Client: What is the starting design, and how does it sit on its target?

Consultant: The target is a membrane lipoprotein lipid attachment site-containing protein from Klebsiella, possibly one domain of it. The binder is a nanobody, with residues counted sequentially along each chain.

Target sequence: MKKLFVLILSVLALSACKGEPSLSVKQGMYCTDYKTSRVDTTDGYSLDDASNDKVTYKNDQGFTVVIERYTNSKGTYSGVITTPSNVTKVECGPTPY

Starting binder sequence: QVQLVESGGGVVQPGRSLRLSCAASGSTSSIIFMGWYRQAPGKQRELVASINIGDGTTNYADSVKGRFTISRDNSKNTMYLQMNSLKPEDTAVYYCYAFATYPASGGPTGFARYWGQGTQVTVSS

Predicted starting complex, target first:
């Protein structure tokens, strides 16, 4: 008897309880670490993938930004920029354009 | 909204100086970073210098360190780039840049970037 089924049920239960995400995949987003890392999803990026929890944008150089679709406690969207050489945590917010 | 207007560009000989100005107007209290980008023909736009509005921290591209100085006059909402010891490699269109946050009532914090129209700097003998 293996404990594998308990882990599977726990994952499914967490996914089933989530409400409607606050971030539309159509919303233009700007992401930054407030230093040198930044992404504007309206400028050279296109939608690559989406789920209830996360949306991914990718440019023609293969850089990605993954953005959580629910706000964090600061009122921003947590995100991660990935390049061939770096993985950087960022904060994202809607653009007015 | 934020509007940015650059001035001070021109044609100068190598080794000379120029001072660029960027006047900001509109919702300037939302700005948290300002800076200068440049774009030479056939090249990507690159960050030259930036200043954090809150703590005054500056950042410079390696190619301009020791020669260029970014500064700001809070009372006039104006940012400057003092460019000393100019080289032909500094020839580009220079753009003023501002990064702003927008707290929305009842909604998530928004972000925006703003660009000036650009001012040409040409360093040529």
């Amino acid at each position: 008897m293996k404990k594998l089924f308990v882990l599977i049920l726990s994952v499914l239960a967490l996914s089933a309880c989530k409400g409607e995400p606050s971030l539309s995949v159509k919303q233009g987003m700007y992401c930054t670490d407030y230093k040198t890392s930044r992404v504007d999803t309206t400028d050279g990026y296109s939608l690559d993938d989406a789920s209830n929890d996360k949306v991914t944008y990718k440019n023609d150089q293969g850089f990605t930004v993954v953005i959580e679709r629910y706000t964090n406690s600061k009122g921003t969207y947590s995100g991660v920029i990935t390049t061939p050489s770096n993985v950087t945590k960022v904060e994202c917010g809607p653009t007015p354009y | 909204q934020v509007q940015l207007v650059e001035s001070g560009g021109g044609v100068v000989q190598p080794g000379r100086s120029l001072r660029l100005s960027c006047a900001a107007s509109g919702s300037t209290s939302s700005i948290i970073f300002m800076g200068w980008y440049r774009q030479a023909p056939g090249k990507q736009r690159e960050l030259v210098a930036s200043i954090n509005i809150g703590d005054g921290t500056t950042n410079y591209a390696d190619s301009v360190k020791g020669r260029f100085t970014i500064s700001r006059d809070n009372s006039k909402n104006t940012m400057y780039l003092q460019m000393n010891s100019l080289k032909p490699e500094d020839t580009a269109v220079y753009y003023c840049y501002a990064f702003a946050t927008y707290p929305a009532s009842g909604g998530p914090t928004g972000f925006a970037r703003y660009w000036g129209q650009g001012t040409q700097v040409t360093v040529s003998s």

Consultant: Every structure and every verdict here is computed; no experiment backs the predicted quality of any interface. In the model, the binder's third loop, CDR3, does most of the work. F111 lies against target Y30, E91, C92 and G93, and its backbone pairs with that of P94. Next to it, A112 touches P96, and R113 forms salt bridges with D40 and D43. Further back in the loop, T109 pairs backbone to backbone with G75, P108 rests on Y77 and P94, and F99 covers Y30, T32 and Y34, while Y97 hydrogen-bonds to Y30. From CDR1, I32 and F33 lean on Y34. Framework residue Y37 hydrogen-bonds to R38.

Client: Take I32->T + F111->Y + R113->L first, one mutation in CDR1 and two in CDR3. What happens?

Consultant: Predicted binding is much weaker, so the start remains the running best. The model finds no reliable placement for this variant, leaving only the old contacts to reason from. R113->L removes the positive charge that pairs with D40 and D43, which may contribute, but three mutations came together and none can be singled out.

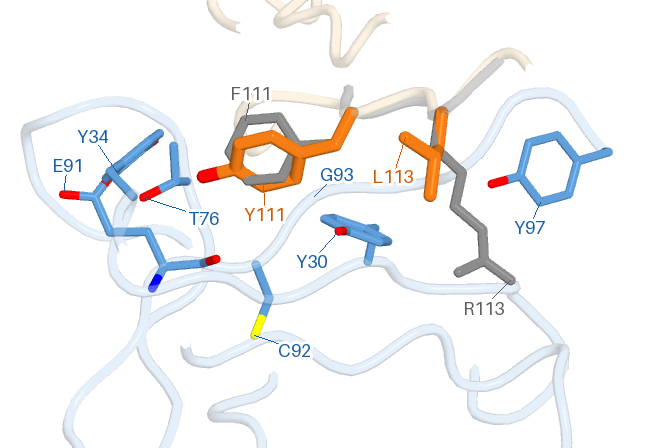
F111->Y + R113->L laid onto the earlier design's pose, near target Y30, Y34, E91 and C92, with old side chains gray, new ones orange and target residues blue. These views use one predicted model apiece and draw its polar contacts as dashes; the text follows the consensus of the predictions, so the two can differ.

Client: And G110->T alone, in CDR3 just before F111?

Consultant: That variant has much weaker predicted binding and is dropped. G110 makes only slight contact with target G93 and P94, so little is there to lose. The contacts don't explain the size of the drop, and the variant has no dependable pose to consult.

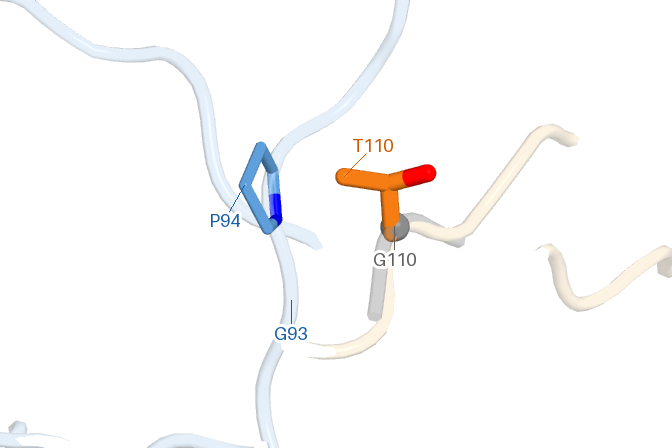
G110->T laid onto the earlier design's pose, beside target G93 and P94.

Client: What about F99->V + F111->L + R113->L, all in CDR3?

Consultant: Much weaker predicted binding again, and the start stands. F99 and F111 both lie against Y30 in the starting design, and R113 carries the charge facing D40. Two aromatic rings and that charge vanish together, a plausible cause of the loss, though the shares can't be separated.

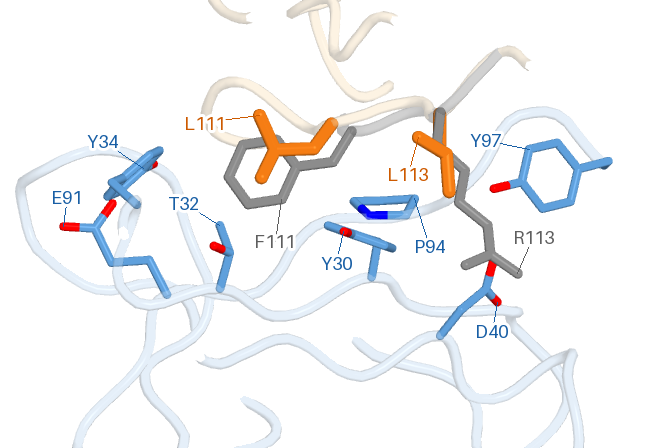
F99->V + F111->L + R113->L laid onto the earlier design's pose, near target Y30, T32, Y34 and D40.

Client: Back to position 110: how does G110->I do?

Consultant: Predicted binding is stronger, and this variant becomes the running best. I110 now rests on target P96, where the glycine had only grazed G93 and P94, and neighboring F111 also gains contact with T76. The likely reason is that isoleucine offers a larger, fully greasy surface to the proline, which neither glycine nor the smaller, polar threonine can match.

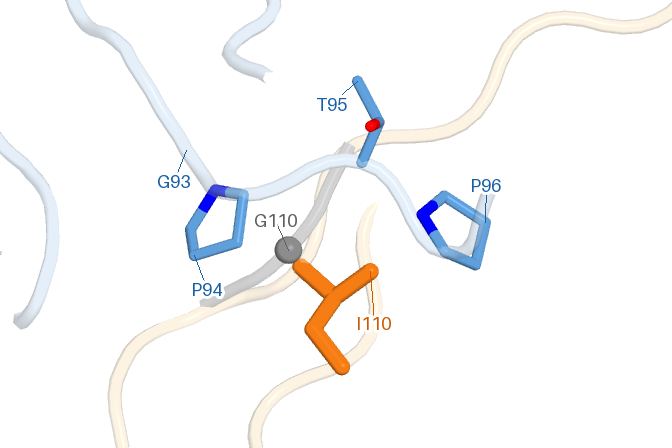
G110->I beside target G93, P94, T95 and P96.

Client: With I110 in place, what does F111->Y do by itself?

Consultant: It makes predicted binding much weaker, so F111 stays. That side chain sits against Y30, T76, E91, C92 and G93. Tyrosine keeps the ring but adds a polar hydroxyl, which this snug contact may not accommodate; the model gives no trustworthy pose to check that against.

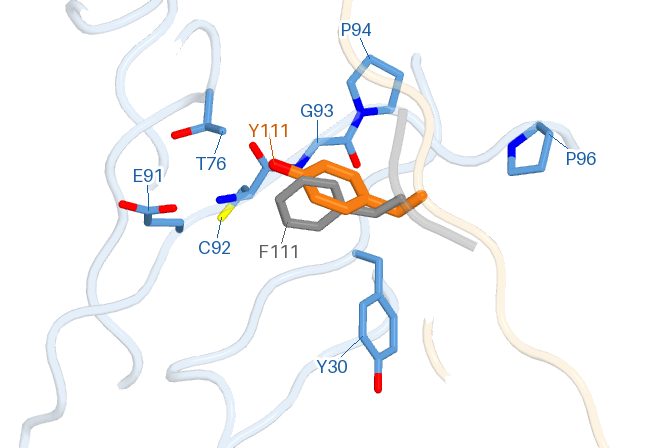
F111->Y laid onto the earlier design's pose, near target Y30, T76, E91 and C92.

Client: Next along the loop, A112->V?

Consultant: The prediction is much weaker binding, and A112 is kept. The alanine's one listed partner is target P96, which valine could in principle also touch. The contacts therefore leave this result unexplained.

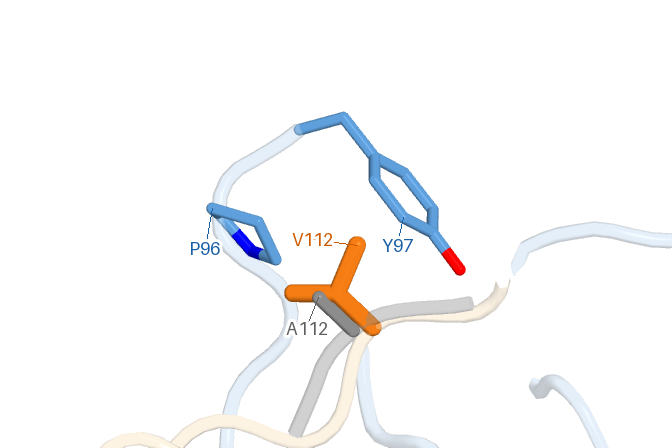
A112->V laid onto the earlier design's pose, near target P96 and Y97.

Client: Moving to the other loops, what of F33->W in CDR1 + N52->L in CDR2?

Consultant: Predicted binding is much weaker, and the running best is unchanged. F33 covers target Y34 and K35, while N52 only brushes Y34. Tryptophan's extra bulk could be hard to fit there, but the paired leucine may be equally to blame.

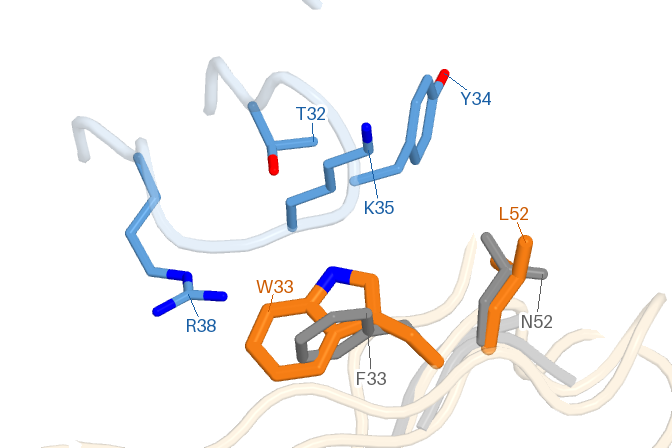
F33->W + N52->L laid onto the earlier design's pose, near target T32, Y34, K35 and R38.

Client: Then F33->Q in CDR1 + S105->G in CDR3?

Consultant: This variant is predicted to bind more strongly, and both mutations carry forward. Q33 gives up the greasy contact with Y34 and K35 and hydrogen-bonds to the backbone of Y34 instead. N52 gains a bond to that same backbone, N59 reaches K35, and I110 adds P94, though binder Y97 loses its bond to Y30. A polar side chain probably suits this exposed stretch of backbone. Position 105 has no steady target contact before or after, so its share is unknown.

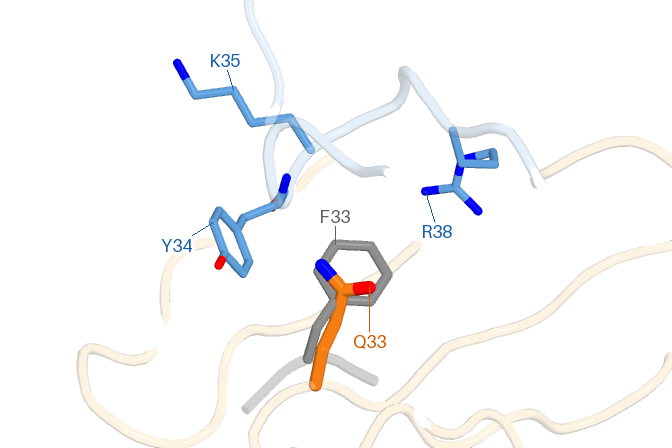
F33->Q beside target Y34, K35 and R38.

Client: Does A112->V behave differently in this new background?

Consultant: No, predicted binding is again much weaker, and A112 stays. The alanine still touches P96, and once more the valine version settles into no dependable pose. The repeat suggests that the preference for alanine over valine doesn't hinge on F33 or S105, even if its cause remains unclear.

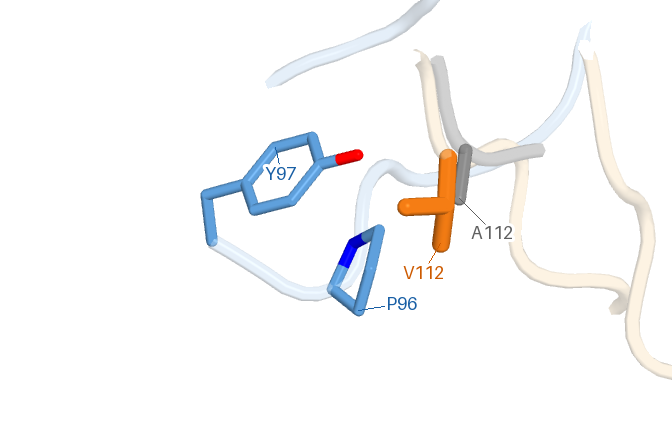
A112->V in the newer background, laid onto the earlier design's pose, near target P96 and Y97.

Client: How about N59->D in CDR2 + Y97->R + A112->Y in CDR3?

Consultant: Weaker predicted binding, by a plain rather than a large margin, so none is kept. D59 gains a salt bridge with target R38 but leaves K35. Y112 still touches P96, and R97, like Y97 before it, has no steady partner. Elsewhere, Q33 swaps its bond to the Y34 backbone for one to Y30, Y37 loses its bond to R38, and F99 loses T32. The new salt bridge evidently doesn't make up for the rest, but no single mutation can be blamed.

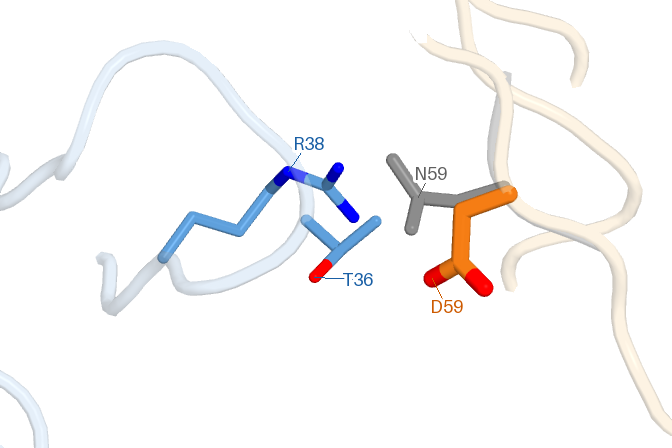
N59->D beside target T36 and R38, with the old binder laid onto the new pose.

Client: And F99->L + P103->R + T109->V, all in CDR3?

Consultant: Predicted binding is stronger, and all three join the running best. V109 keeps the backbone pairing with G75 and adds side-chain contact with G75 and T76, a gain that fits its greasier character. L99 holds Y30 and Y34 but gives up T32, while R103 barely reaches K74 and G75. R113 also gains a hydrogen bond to T95 and is no longer close to the like charge of R38. The credit belongs to the set.

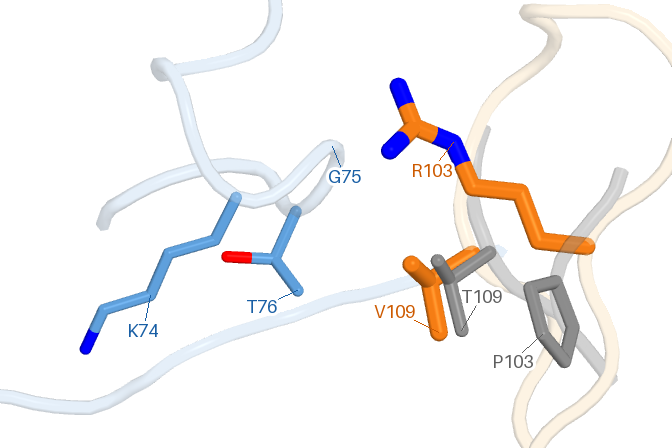
P103->R + T109->V beside target K74, G75 and T76.

Client: Now F111->W + A112->E?

Consultant: Much weaker predicted binding, and both originals remain. In the running best, F111 touches Y30, Y34, E91 and C92, with backbone bonds to P94 and T95, while A112 meets P96. Tryptophan may be too large for the space phenylalanine fills, but the glutamate arrives with it and could matter as much.

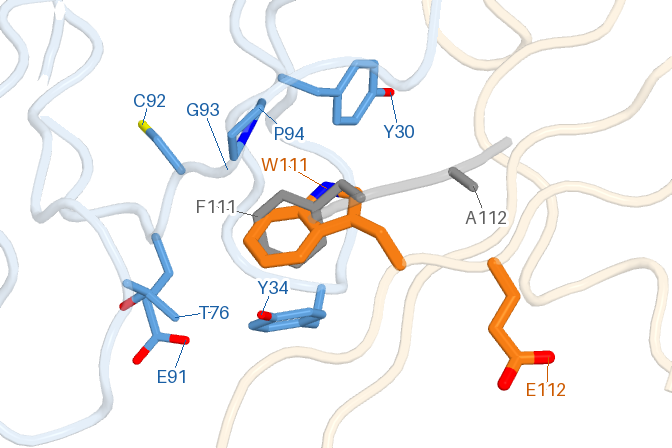
F111->W + A112->E near target Y30, Y34, E91, C92 and P94.

Client: What if the charge at the end of that stretch is reversed, R113->E?

Consultant: Predicted binding is weaker, so R113 is retained. The arginine has a salt bridge with D40 and a hydrogen bond to T95. E113 pairs with R38 instead, but its negative charge now lies close to D40, and that repulsion is a likely cost. Y37 also loses its bond to R38, and F111 its backbone bond to T95.

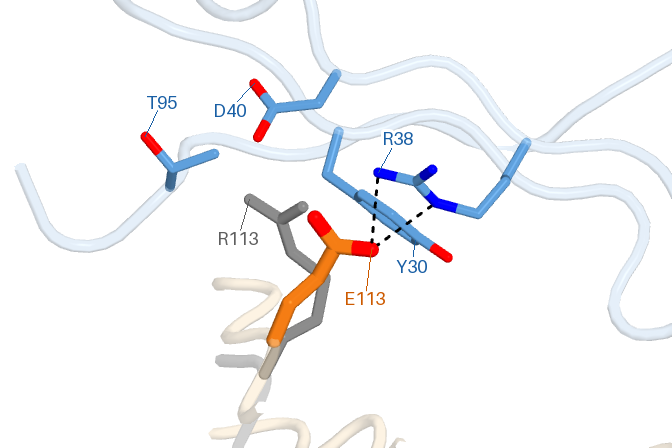
R113->E beside target Y30, R38, D40 and T95.

Client: Q33->E + V109->W + R113->F?

Consultant: This one has much weaker predicted binding, and nothing is adopted. At risk are Q33's bond to the Y34 backbone, V109's contact with G75 and T76, and R113's salt bridge with D40. Losing the positive charge opposite D40 probably hurts, but the other two mutations are tangled up with it.

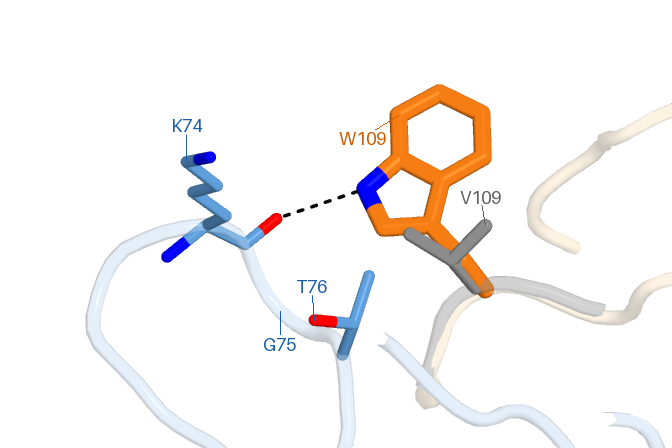
V109->W beside target K74, G75 and T76.

Client: What about two small trims, I110->V + F111->L?

Consultant: Predicted binding is much weaker, and the running best holds. I110 rests on P96, and F111 fills the space by Y30, Y34, E91 and C92. Both replacements are greasy, so polarity isn't the issue; lost size, and at 111 the lost aromatic ring, may be. This pair alone can't say which counts more.

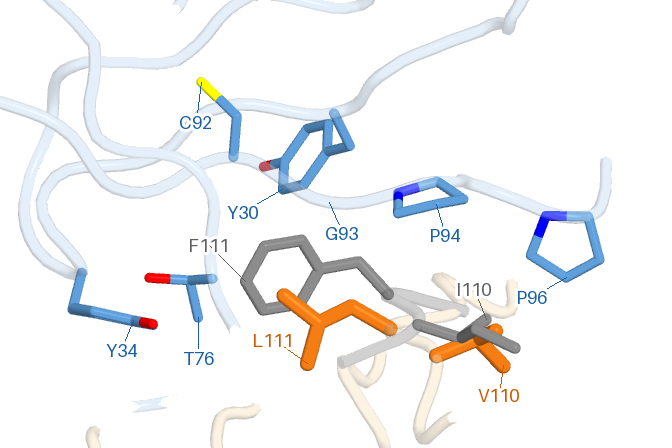
I110->V + F111->L laid onto the earlier design's pose, near target Y30, Y34, C92, P94 and P96.

Client: And a polar residue at that first position, I110->N?

Consultant: Weaker predicted binding, so I110 stays. Asparagine abandons P96 and only skims P94, and next door A112 loses P96 too. A polar side chain is probably a poor match for these prolines.

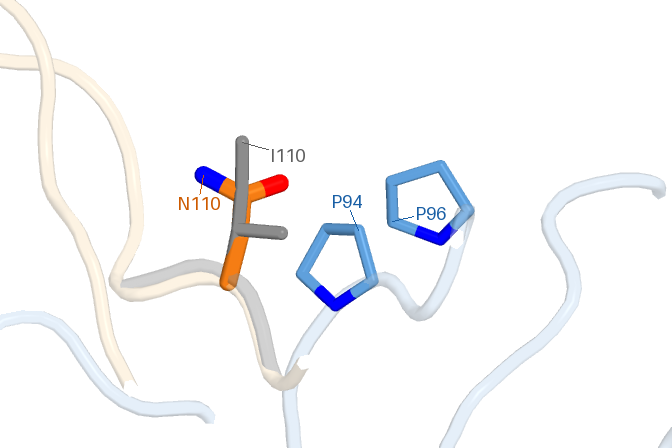
I110->N beside target P94 and P96.

Client: Would greasy residues help on the other side, with Q33->F + N52->I?

Consultant: Predicted binding is much weaker, and Q33 and N52 are kept. Both new side chains do touch Y34, but both hydrogen bonds to its backbone are gone, which may be the main cost. A112 also loses P96 and R113 its packing against D40, while I110 gains P94. The two mutations can't be told apart.

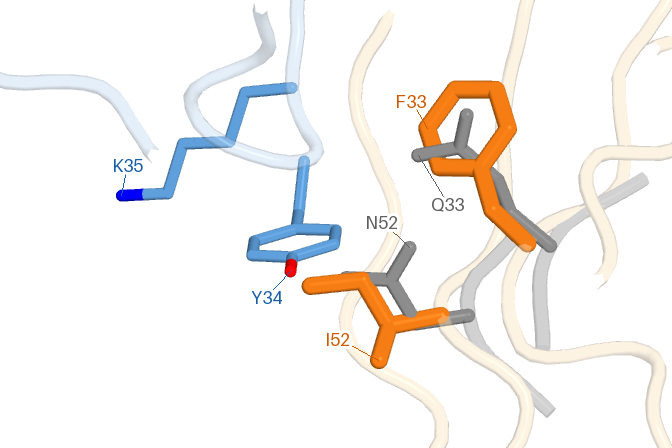
Q33->F + N52->I beside target Y34 and K35.

Client: Finally, F111->L with nothing else changed?

Consultant: It leaves predicted binding much weaker, and F111 stays. Here the effect is isolated: leucine is greasy but has no aromatic ring, and the ring seems to matter against Y30, Y34, E91 and C92. No reliable pose shows what replaces those contacts.

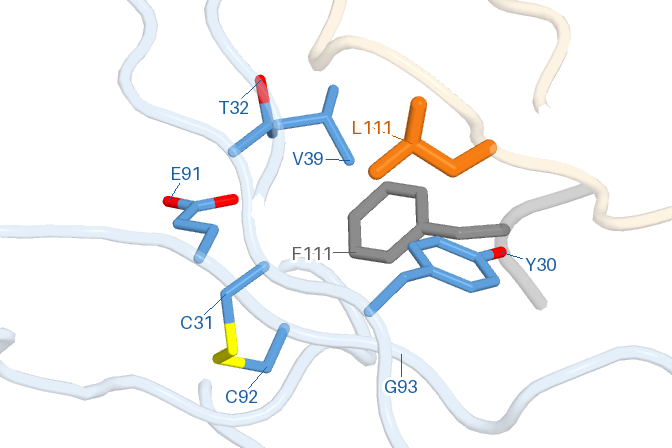
F111->L near target Y30, T32, E91, C92 and G93.

Client: So which design comes out on top overall?

Consultant: The one carrying F33->Q, F99->L, P103->R, S105->G, T109->V and G110->I. Its predicted binding is much stronger than the starting design's, and its modelled interface is confident.

Final binder sequence: QVQLVESGGGVVQPGRSLRLSCAASGSTSSIIQMGWYRQAPGKQRELVASINIGDGTTNYADSVKGRFTISRDNSKNTMYLQMNSLKPEDTAVYYCYALATYRAGGGPVIFARYWGQGTQVTVSS

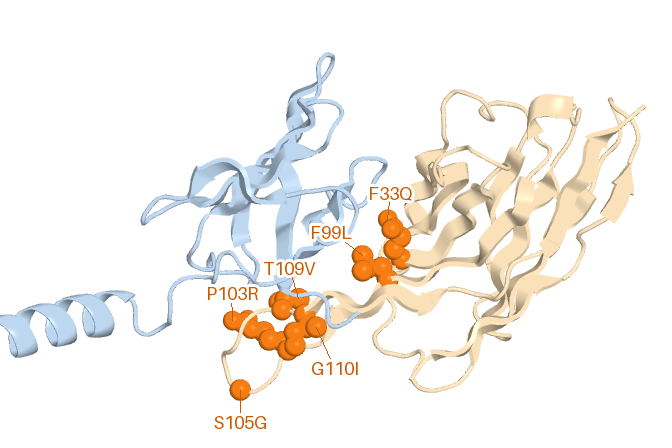
The whole final complex, target pale blue and binder pale orange, with the side chains that differ from the start shown as orange spheres.

Client: What does this target want from a binder, then?

Consultant: Above all, the predictions favor phenylalanine at 111, set against target Y30, Y34, E91 and C92. Tyrosine and leucine each fail there on their own, and tryptophan fares no better in company. At 110 they favor a sizeable greasy side chain against P96: isoleucine beats glycine, while threonine on glycine's background and asparagine on isoleucine's are both setbacks. At 112 they favor small alanine; valine does badly twice, for reasons the contacts don't show, and tyrosine and glutamate appear only in losing combinations.

At 113, a positive charge facing D40 looks best. Glutamate alone weakens the prediction, and leucine and phenylalanine appear only in poor combinations. Around Y34, polar Q33 and N52, which reach its backbone, seem preferable to greasy replacements, though every test there involved paired mutations. Valine at 109 and leucine at 99 are reasonable choices on the same terms, since they arrived together with R103.

The things to avoid are a negative charge beside D40, polar groups against the prolines at P94 and P96, and any casual change to F111. All of this describes what the predictions reward; whether any of these designs binds is still unknown.